User: What surface does this binder cover on its target, a DUF6013 family protein from Burkholderiaceae?

Target: MSVHRRSFIESSAAWARVAVCAAALSSVAAYAAPPITVTSKAPADGPTKYTVKVASKVFGNVQETRTISSGQTDDYNWKTAPPGGAVAVPENCPNRSEMTLDPNGAAMRSLSIRLAPVVAADGTATVQMSVQGTAPKGKAAMKAGGKTLQCPQLATLSQIVRFTMPTNGSAKMVALSDGSKVTVSAQR

Starting binder: DSFLSKLQIKLIKIFSKQIKEYISSIEFLEEYGDDSEKTRKQIKQLKKKLYHNIFMAKLLIYQLKNA

The predicted pose of the binder on its target:
Amino acid sequence: MSVHRRSFIESSAAWARVAVCAAALSSVAAYAAPPITVTSKAPADGPTKYTVKVASKVFGNVQETRTISSGQTDDYNWKTAPPGGAVAVPENCPNRSEMTLDPNGAAMRSLSIRLAPVVAADGTATVQMSVQGTAPKGKAAMKAGGKTLQCPQLATLSQIVRFTMPTNGSAKMVALSDGSKVTVSAQR
Amino acid sequence: DSFLSKLQIKLIKIFSKQIKEYISSIEFLEEYGDDSEKTRKQIKQLKKKLYHNIFMAKLLIYQLKNA
């Protein structure tokens, strides 16, 4: 009697743990912190040139300059081929809709950085930076319509960082959780 | 059990990171954002999702402690 009650209770607790883990896994992506859009209290003032340079083994090395007025938000977007070229994706791969594809249907790397800078009177910028990225990384067997396909898998990055920096052309380096490096310079 | 505990620790770390990012985003909007309805709605939505992340983290911690 006692042994069967303890075993049943332990089995029910294990099932509850599995259920909670499944629910948690399902909600991780859905409840990741989104990029924000800022509408500033104060009118935007004087434009500043922000150069964003990314050094990443997974997402590639990219750079772009945009002019952003204090209190405004802008996006840097890159779609690049991975080493060896864009990765062929069978049409029936279940994860195909999650991929960034070129015109030939091959998977590309996608990286997006949103900057929301506010520049103080002393020339110091306070920046919120949102990073979102996907890249093909490896392949795995996936079932589709009774067939097993070799489908590209995705590495993902989602991170928000807040930092301060000067606006005199000096660079600020921000390390991301995957080891990628983002260097931001700001010139008024 | 050992696998489940390792997974729960990993999930707690993920939710903890997301919680910090939500707090940072809410604080940024509260400090620099205007008083418009758009800004208030964005903060409200972020707070709802923040509370969900906190709830999931607390539930996972509870289960881990009682495993």

Advisor: The binder's two helices cover a largely nonpolar target helix from R17 to V28, the stretch from Y31 to K41, and a strand surface including V118, Q128 and R162. All structures and binding changes here are computed predictions, not observations. Each variant modifies the incumbent, the best binder so far, and is compared with it.

User: Does the variant with S5->D, L29->I and E30->K hold the target as well as the starting binder?

Advisor: Yes, and it is predicted to hold even better, so all three carry forward. D5 turns a hydrogen bond with target R17 into a salt bridge, a plausible source of the gain. I29 keeps target I36 but loses V38, and K30 has no steady contact. Binder K17 and E21 lose hydrogen bonds to the target backbone.

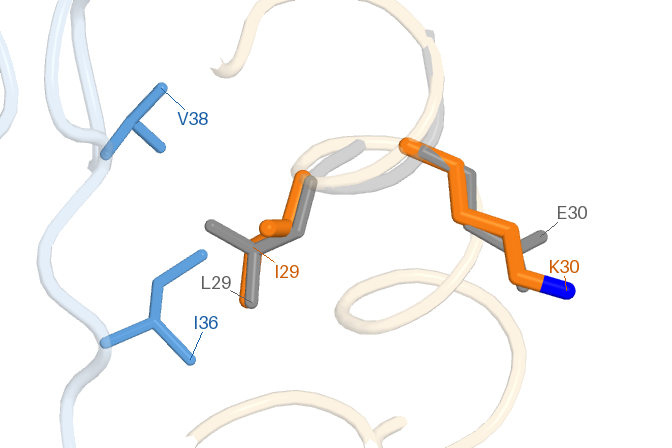
L29->I and E30->K near target I36 and V38, with old side chains gray, new ones orange and target residues blue. Throughout, dashed lines are the polar contacts of just the one model drawn; the description keeps to bonds found in a majority of the models.

User: Should E27->D, K38->F and K48->R bind worse than that incumbent?

Advisor: No, this variant should bind better, and it becomes the incumbent. K38 only grazed the target, whereas F38 rests against target T37, perhaps burying more nonpolar surface. D27 stays marginal and R48 has no steady contact. The hydrogen bonds from binder K17 and E21 also return, so the ring cannot take sole credit.

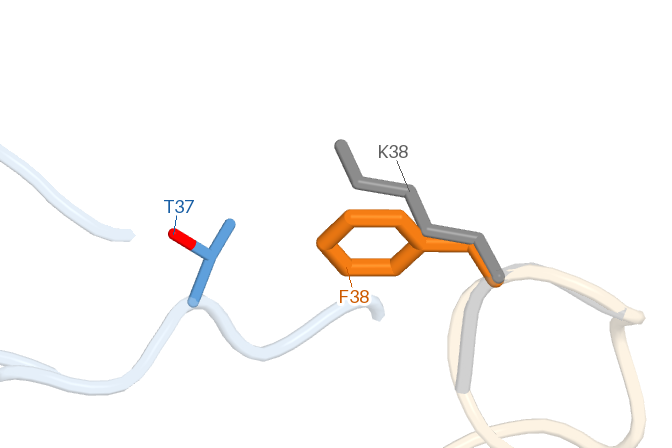
K38->F beside target T37.

User: Before I order Q18->E, E31->Q and L46->K, do they hurt binding?

Advisor: Yes, predicted binding suffers badly, with no reliable pose. Binder Q18 hydrogen-bonded to the backbone of target Y31, E31 paired with target R162, and L46 lay against target P34. Glutamate lacks Q18's donor group, glutamine cannot form the salt bridge, and lysine brings charge to a nonpolar contact. Any could contribute.

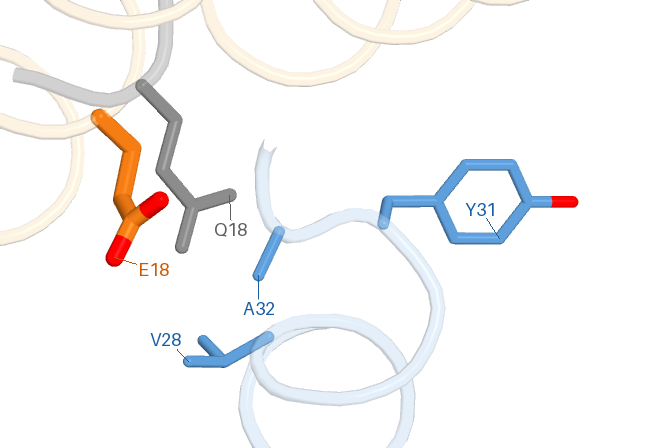
Q18->E near target V28, Y31 and A32.

User: Tell me whether L4->V, S25->P and D34->N affect binding.

Advisor: They seem to: predicted binding weakens sharply, and the model cannot place the binder confidently. S25 hydrogen-bonded to target Q128 from within the first helix, which proline probably distorts. Valine shortens L4's reach toward target R17 and V18, while N34 removes a negative charge beside target K41.

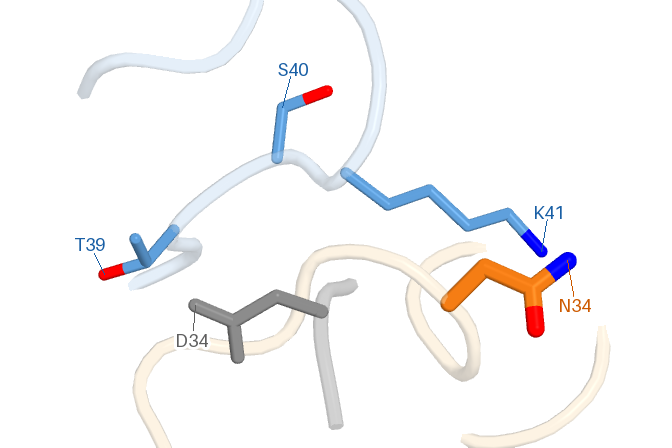
D34->N near target T39, S40 and K41.

User: With L4->Q, L11->F and S24->N, does the binder hold on as well?

Advisor: No, it is predicted to hold far less well, and its placement is uncertain. L11 fitted against target C21, A24 and L25, where a rigid ring may be too bulky. Q4 makes a nonpolar contact polar, and N24 may not reproduce serine's hydrogen bond to target Q128.

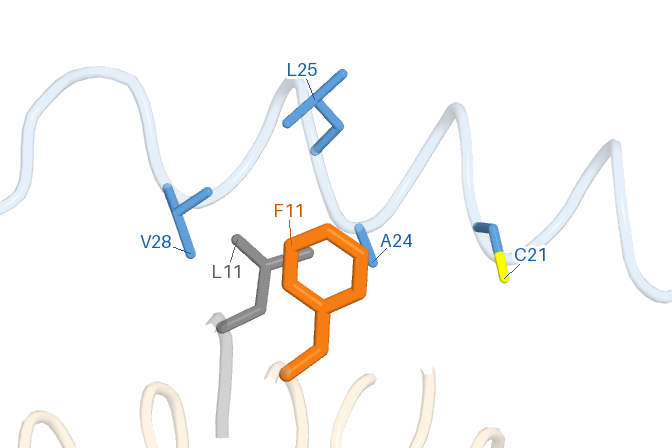
L11->F among target C21, A24, L25 and V28.

User: Should F15->L, Q42->E and L59->M bind worse than the incumbent?

Advisor: Yes, much worse in the model, which finds no dependable arrangement. F15 covered target A24 and V28, and leucine offers less surface. Q42 hydrogen-bonded to the backbone of target T37, where glutamate could not act as donor. M59 puts a more flexible chain where leucine met target V20.

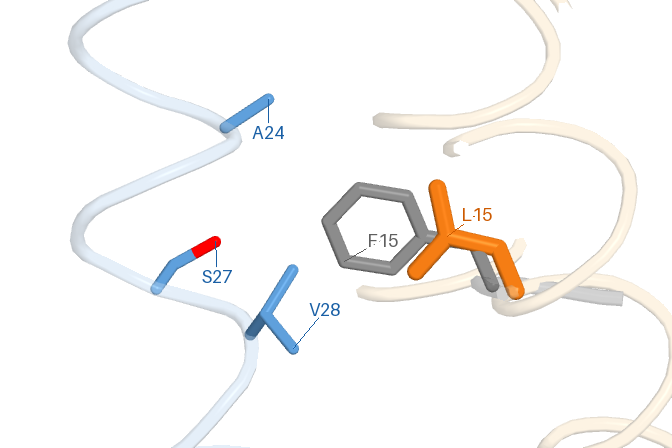
F15->L near target A24, S27 and V28.

User: Would S25->N, Y32->N and K49->Y harm binding?

Advisor: Yes, predicted binding suffers. N25 keeps target I36 and Q128, and Y49 still meets target Y31. N32 retains target V118 but loses T126 and the backbone hydrogen bond with K41, which makes the missing tyrosine a reasonable suspect.

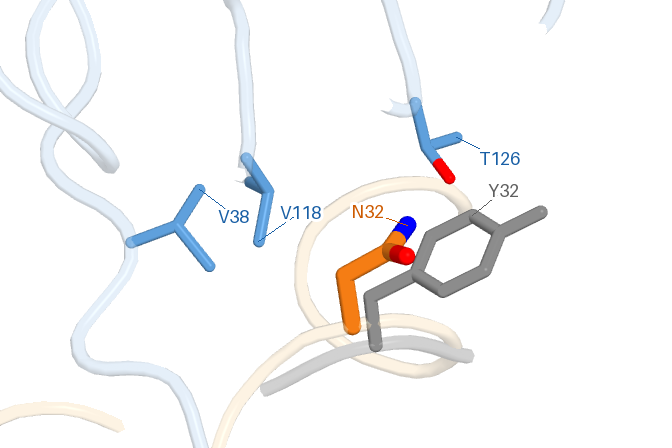
Y32->N near target V38, V118 and T126.

User: Do D1->Y, L7->W and Q8->H affect binding?

Advisor: They seem to: modelled binding weakens. W7 only brushes target C21, which leucine sat against, and H8 touches target R17 without glutamine's hydrogen bond. Y1 finds no lasting partner. These rings apparently fit the target helix less well.

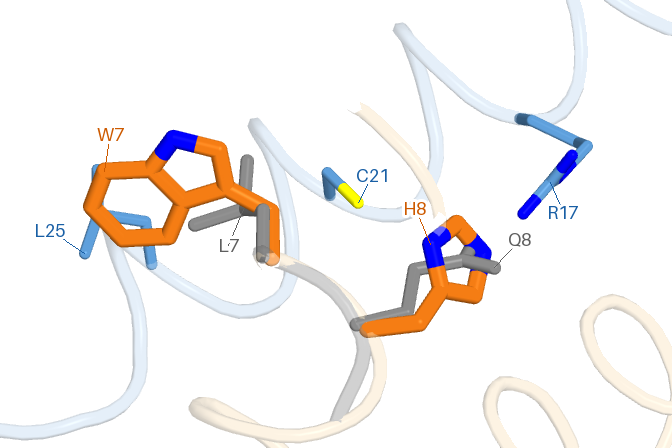
Q8->H and L7->W near target R17, C21 and L25.

User: Does the variant with D5->N, Y32->G and L60->F hold on as well?

Advisor: No, its predicted hold is far weaker, with no trustworthy pose. N5 gives up the charge that paired with target R17, and glycine removes the ring that covered target V118 and T126. F60 may crowd target V20 and A24, where leucine fitted.

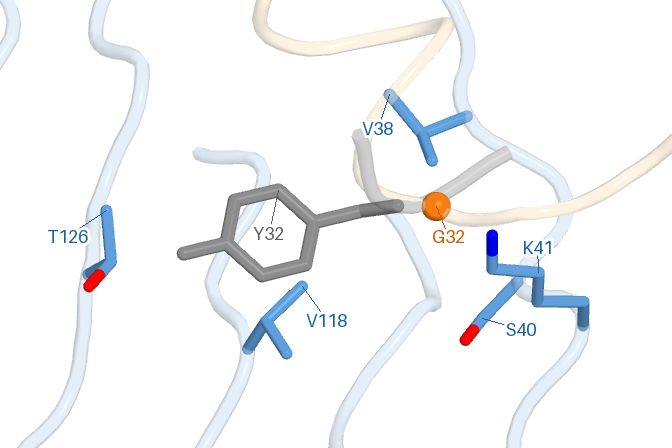
Y32->G near target V38, K41, V118 and T126.

User: Should I expect worse binding from S24->A, Y32->Q and L46->N?

Advisor: Yes, far worse is predicted, and no pose is convincing. Alanine lacks the hydroxyl that bonded to target Q128. Q32 and N46 put polar amides where tyrosine and leucine covered target V118 and P34, probably costing nonpolar burial.

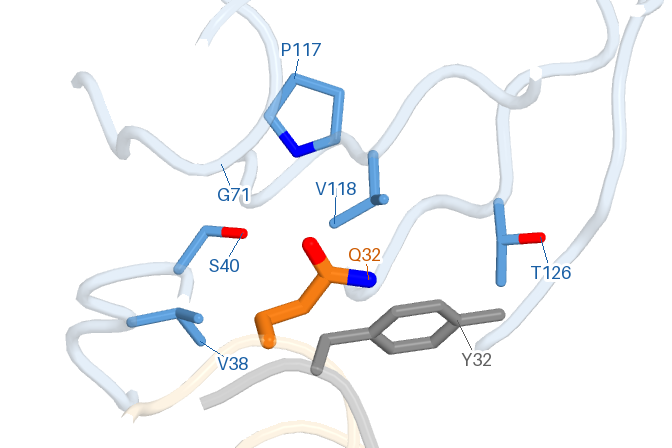
Y32->Q near target V38, V118 and T126.

User: Before D5->Q, Y32->I and K49->R go on the order sheet, do they hurt?

Advisor: Yes, computed binding suffers greatly, leaving the binder's position unresolved. Q5 cannot form the salt bridge with target R17. Isoleucine is nonpolar but may lack tyrosine's reach toward target V118 and T126. R49 keeps its charge at the position facing target Y31, and its effect cannot be separated.

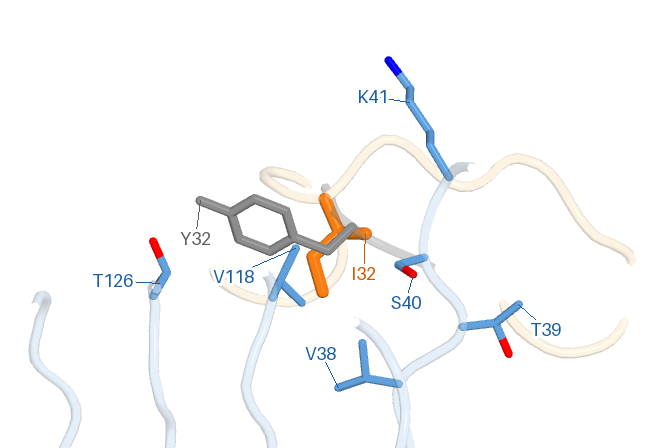
Y32->I near target K41, V118 and T126.

User: Tell me whether D5->T, G33->A and T39->D change binding.

Advisor: They seem to: predicted binding drops steeply. T5 reduces the salt bridge with target R17 to a hydrogen bond, and A33 remains peripheral. Binder D39 gains hydrogen bonds to target T39, while binder E21 loses its bond to target I160. The contacts hardly explain so large a drop, though replacing glycine might strain the binder's loop.

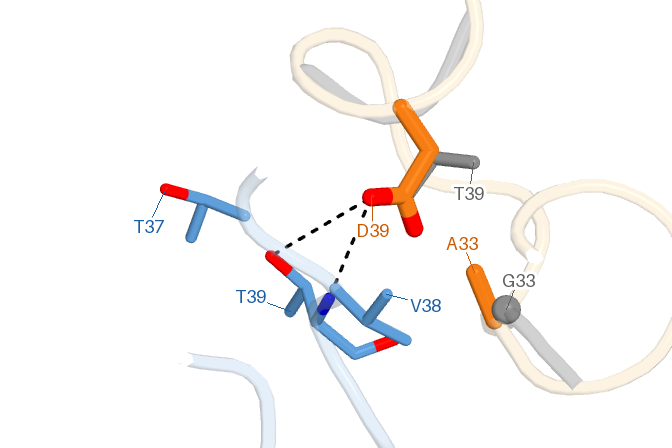
G33->A and T39->D beside target T37, V38 and T39.

User: Is the hold as good with E31->Q, Y32->N and L60->Q?

Advisor: No, it is predicted to be much weaker. Q31 loses the salt bridge with target R162. N32 keeps its backbone bond with target K41 but leaves V118 and T126, and Q60 only skims target V20 and A24. The same N32 accompanied a milder loss earlier, so the other replacements probably matter too.

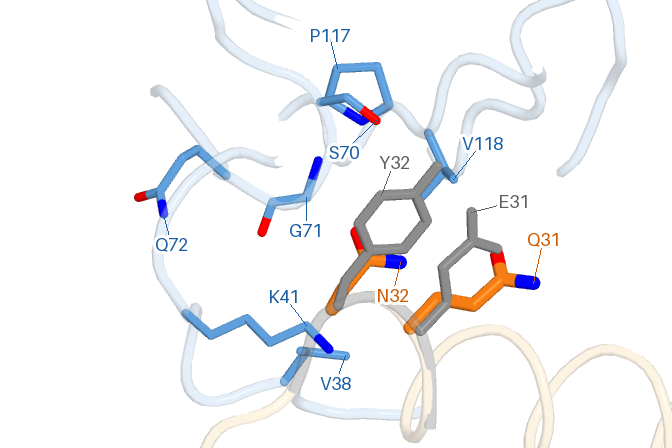
Y32->N and E31->Q near target V38, K41 and V118.

User: Should L46->Y, K49->I and M56->L bind worse than the incumbent?

Advisor: Yes, far worse by prediction. Y46 keeps target P34 and adds a hydrogen bond to the backbone of P35, while I49 still meets target Y31. But L56 scarcely reaches target A24, which methionine contacted, and binder Q18 loses target Y31 and A32. The fit may have shifted.

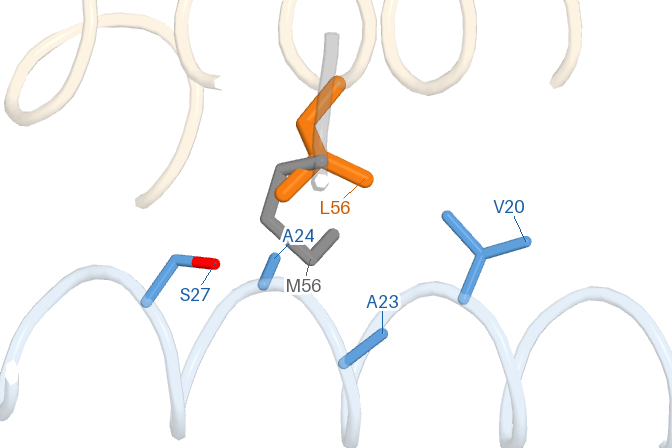
M56->L near target A23, A24 and S27.

User: Do L7->Y, E21->I and E31->N hurt binding?

Advisor: Yes, predicted binding suffers severely. I21 touches target A33 and I160 but loses glutamate's hydrogen bond to the I160 backbone. N31 forfeits the salt bridge with target R162. Y7 keeps target C21, yet nearby binder L11 loses target A24 and L25, suggesting that the ring displaces the helix.

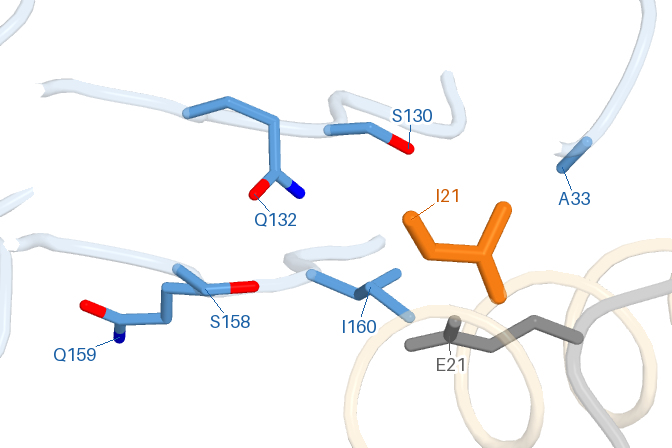
E21->I near target A33, Q159 and I160.

User: Is binding affected by L4->I, K30->R and L60->R?

Advisor: It seems so: modelled binding weakens greatly. R60 trades target V20 for A23 and a hydrogen bond to S27, and R30 has no steady partner. I4 loses target R17 and V18, while binder D5 and Q8 both lose their bonds to R17. That end of the interface appears to loosen.

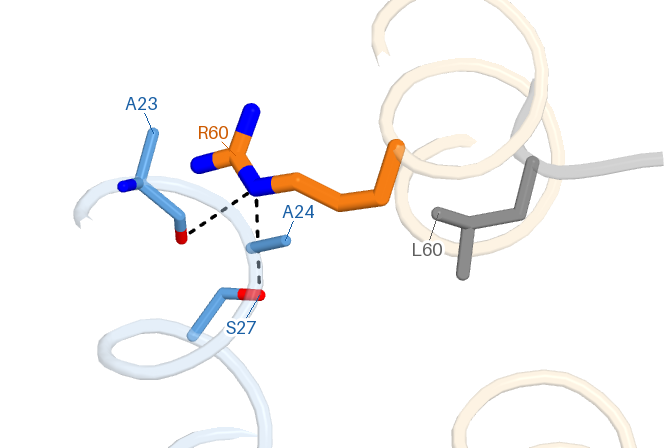
L60->R beside target A23, A24 and S27.

User: Does the variant with L11->I, L46->F and Q63->R hold on as well?

Advisor: No, it is expected to hold far less well. F46 adds target I36 to its P34 contact, but I11 loses target C21. R63 loses glutamine's hydrogen bond to the backbone of target A16 and its contact with R17, whose positive charge may repel it.

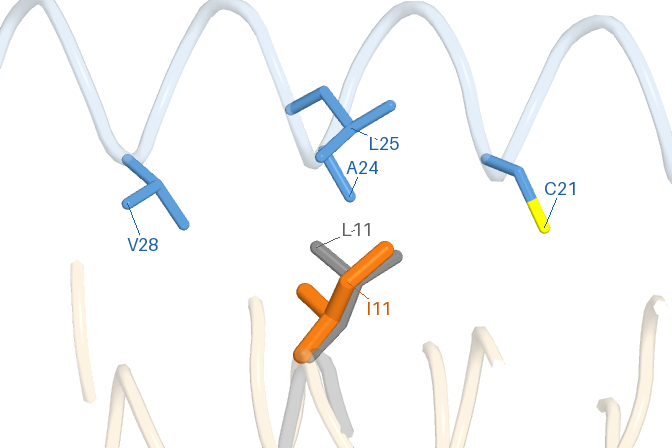
L11->I among target C21, A24, L25 and V28.

User: Should F28->W, D34->I and Q63->M bind worse than the incumbent?

Advisor: Yes, predicted binding is much worse. W28 gains target I36 and S40 but loses V38, T126 and R162, suggesting that the larger ring sits differently. I34 keeps aspartate's contacts without its charge, and M63 loses the hydrogen bond to target A16.

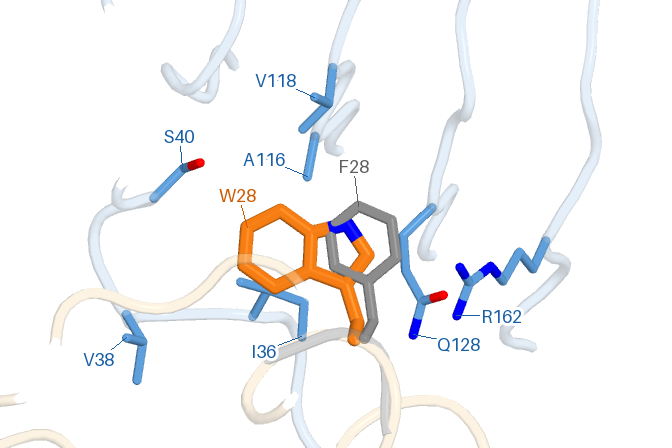
F28->W among target I36, V38, A116, V118, Q128 and R162.

User: Which design comes out best overall?

Advisor: The second variant has the best predicted binding and a confidently modelled interface. It carries S5->D, E27->D, L29->I, E30->K, K38->F and K48->R.

Final binder: DSFLDKLQIKLIKIFSKQIKEYISSIDFIKEYGDDSEFTRKQIKQLKRKLYHNIFMAKLLIYQLKNA

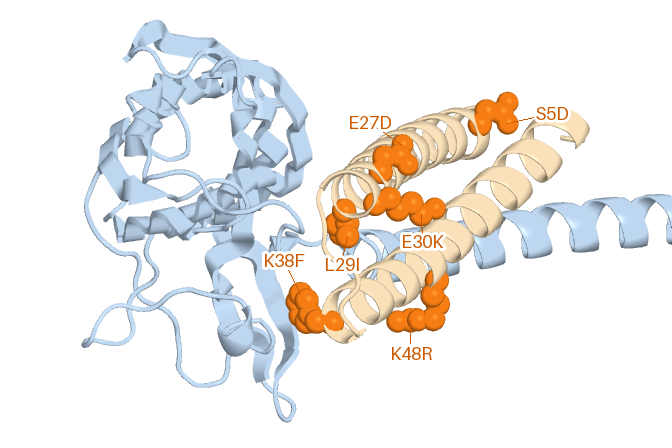
The final complex, with the target pale blue, the binder pale orange and side chains that differ from the start as orange spheres.

User: What does this target want from a binder?

Advisor: Replacements always come in groups here, so single-position preferences are inferences. Along the target helix, the predictions favor leucines at binder positions 4, 7, 11 and 60, with F15 and M56 completing the nonpolar face. On the strands they favor binder F28 and Y32 over target V118 and T126. Binder L46 suits target P34, and F38 may help at target T37.

They also favor acids at binder positions 5 and 31, opposite target R17 and R162. Binder Q8, Q18, Q42 and Q63 supply hydrogen bonds, as do S24 and S25 at target Q128.

The predictions argue against neutralizing those acids, replacing binder Y32 with smaller residues, putting proline in the first helix, or swapping well-fitted leucines for rings or polar groups. An extra hydrogen bond does not rescue variants that lose established contacts elsewhere.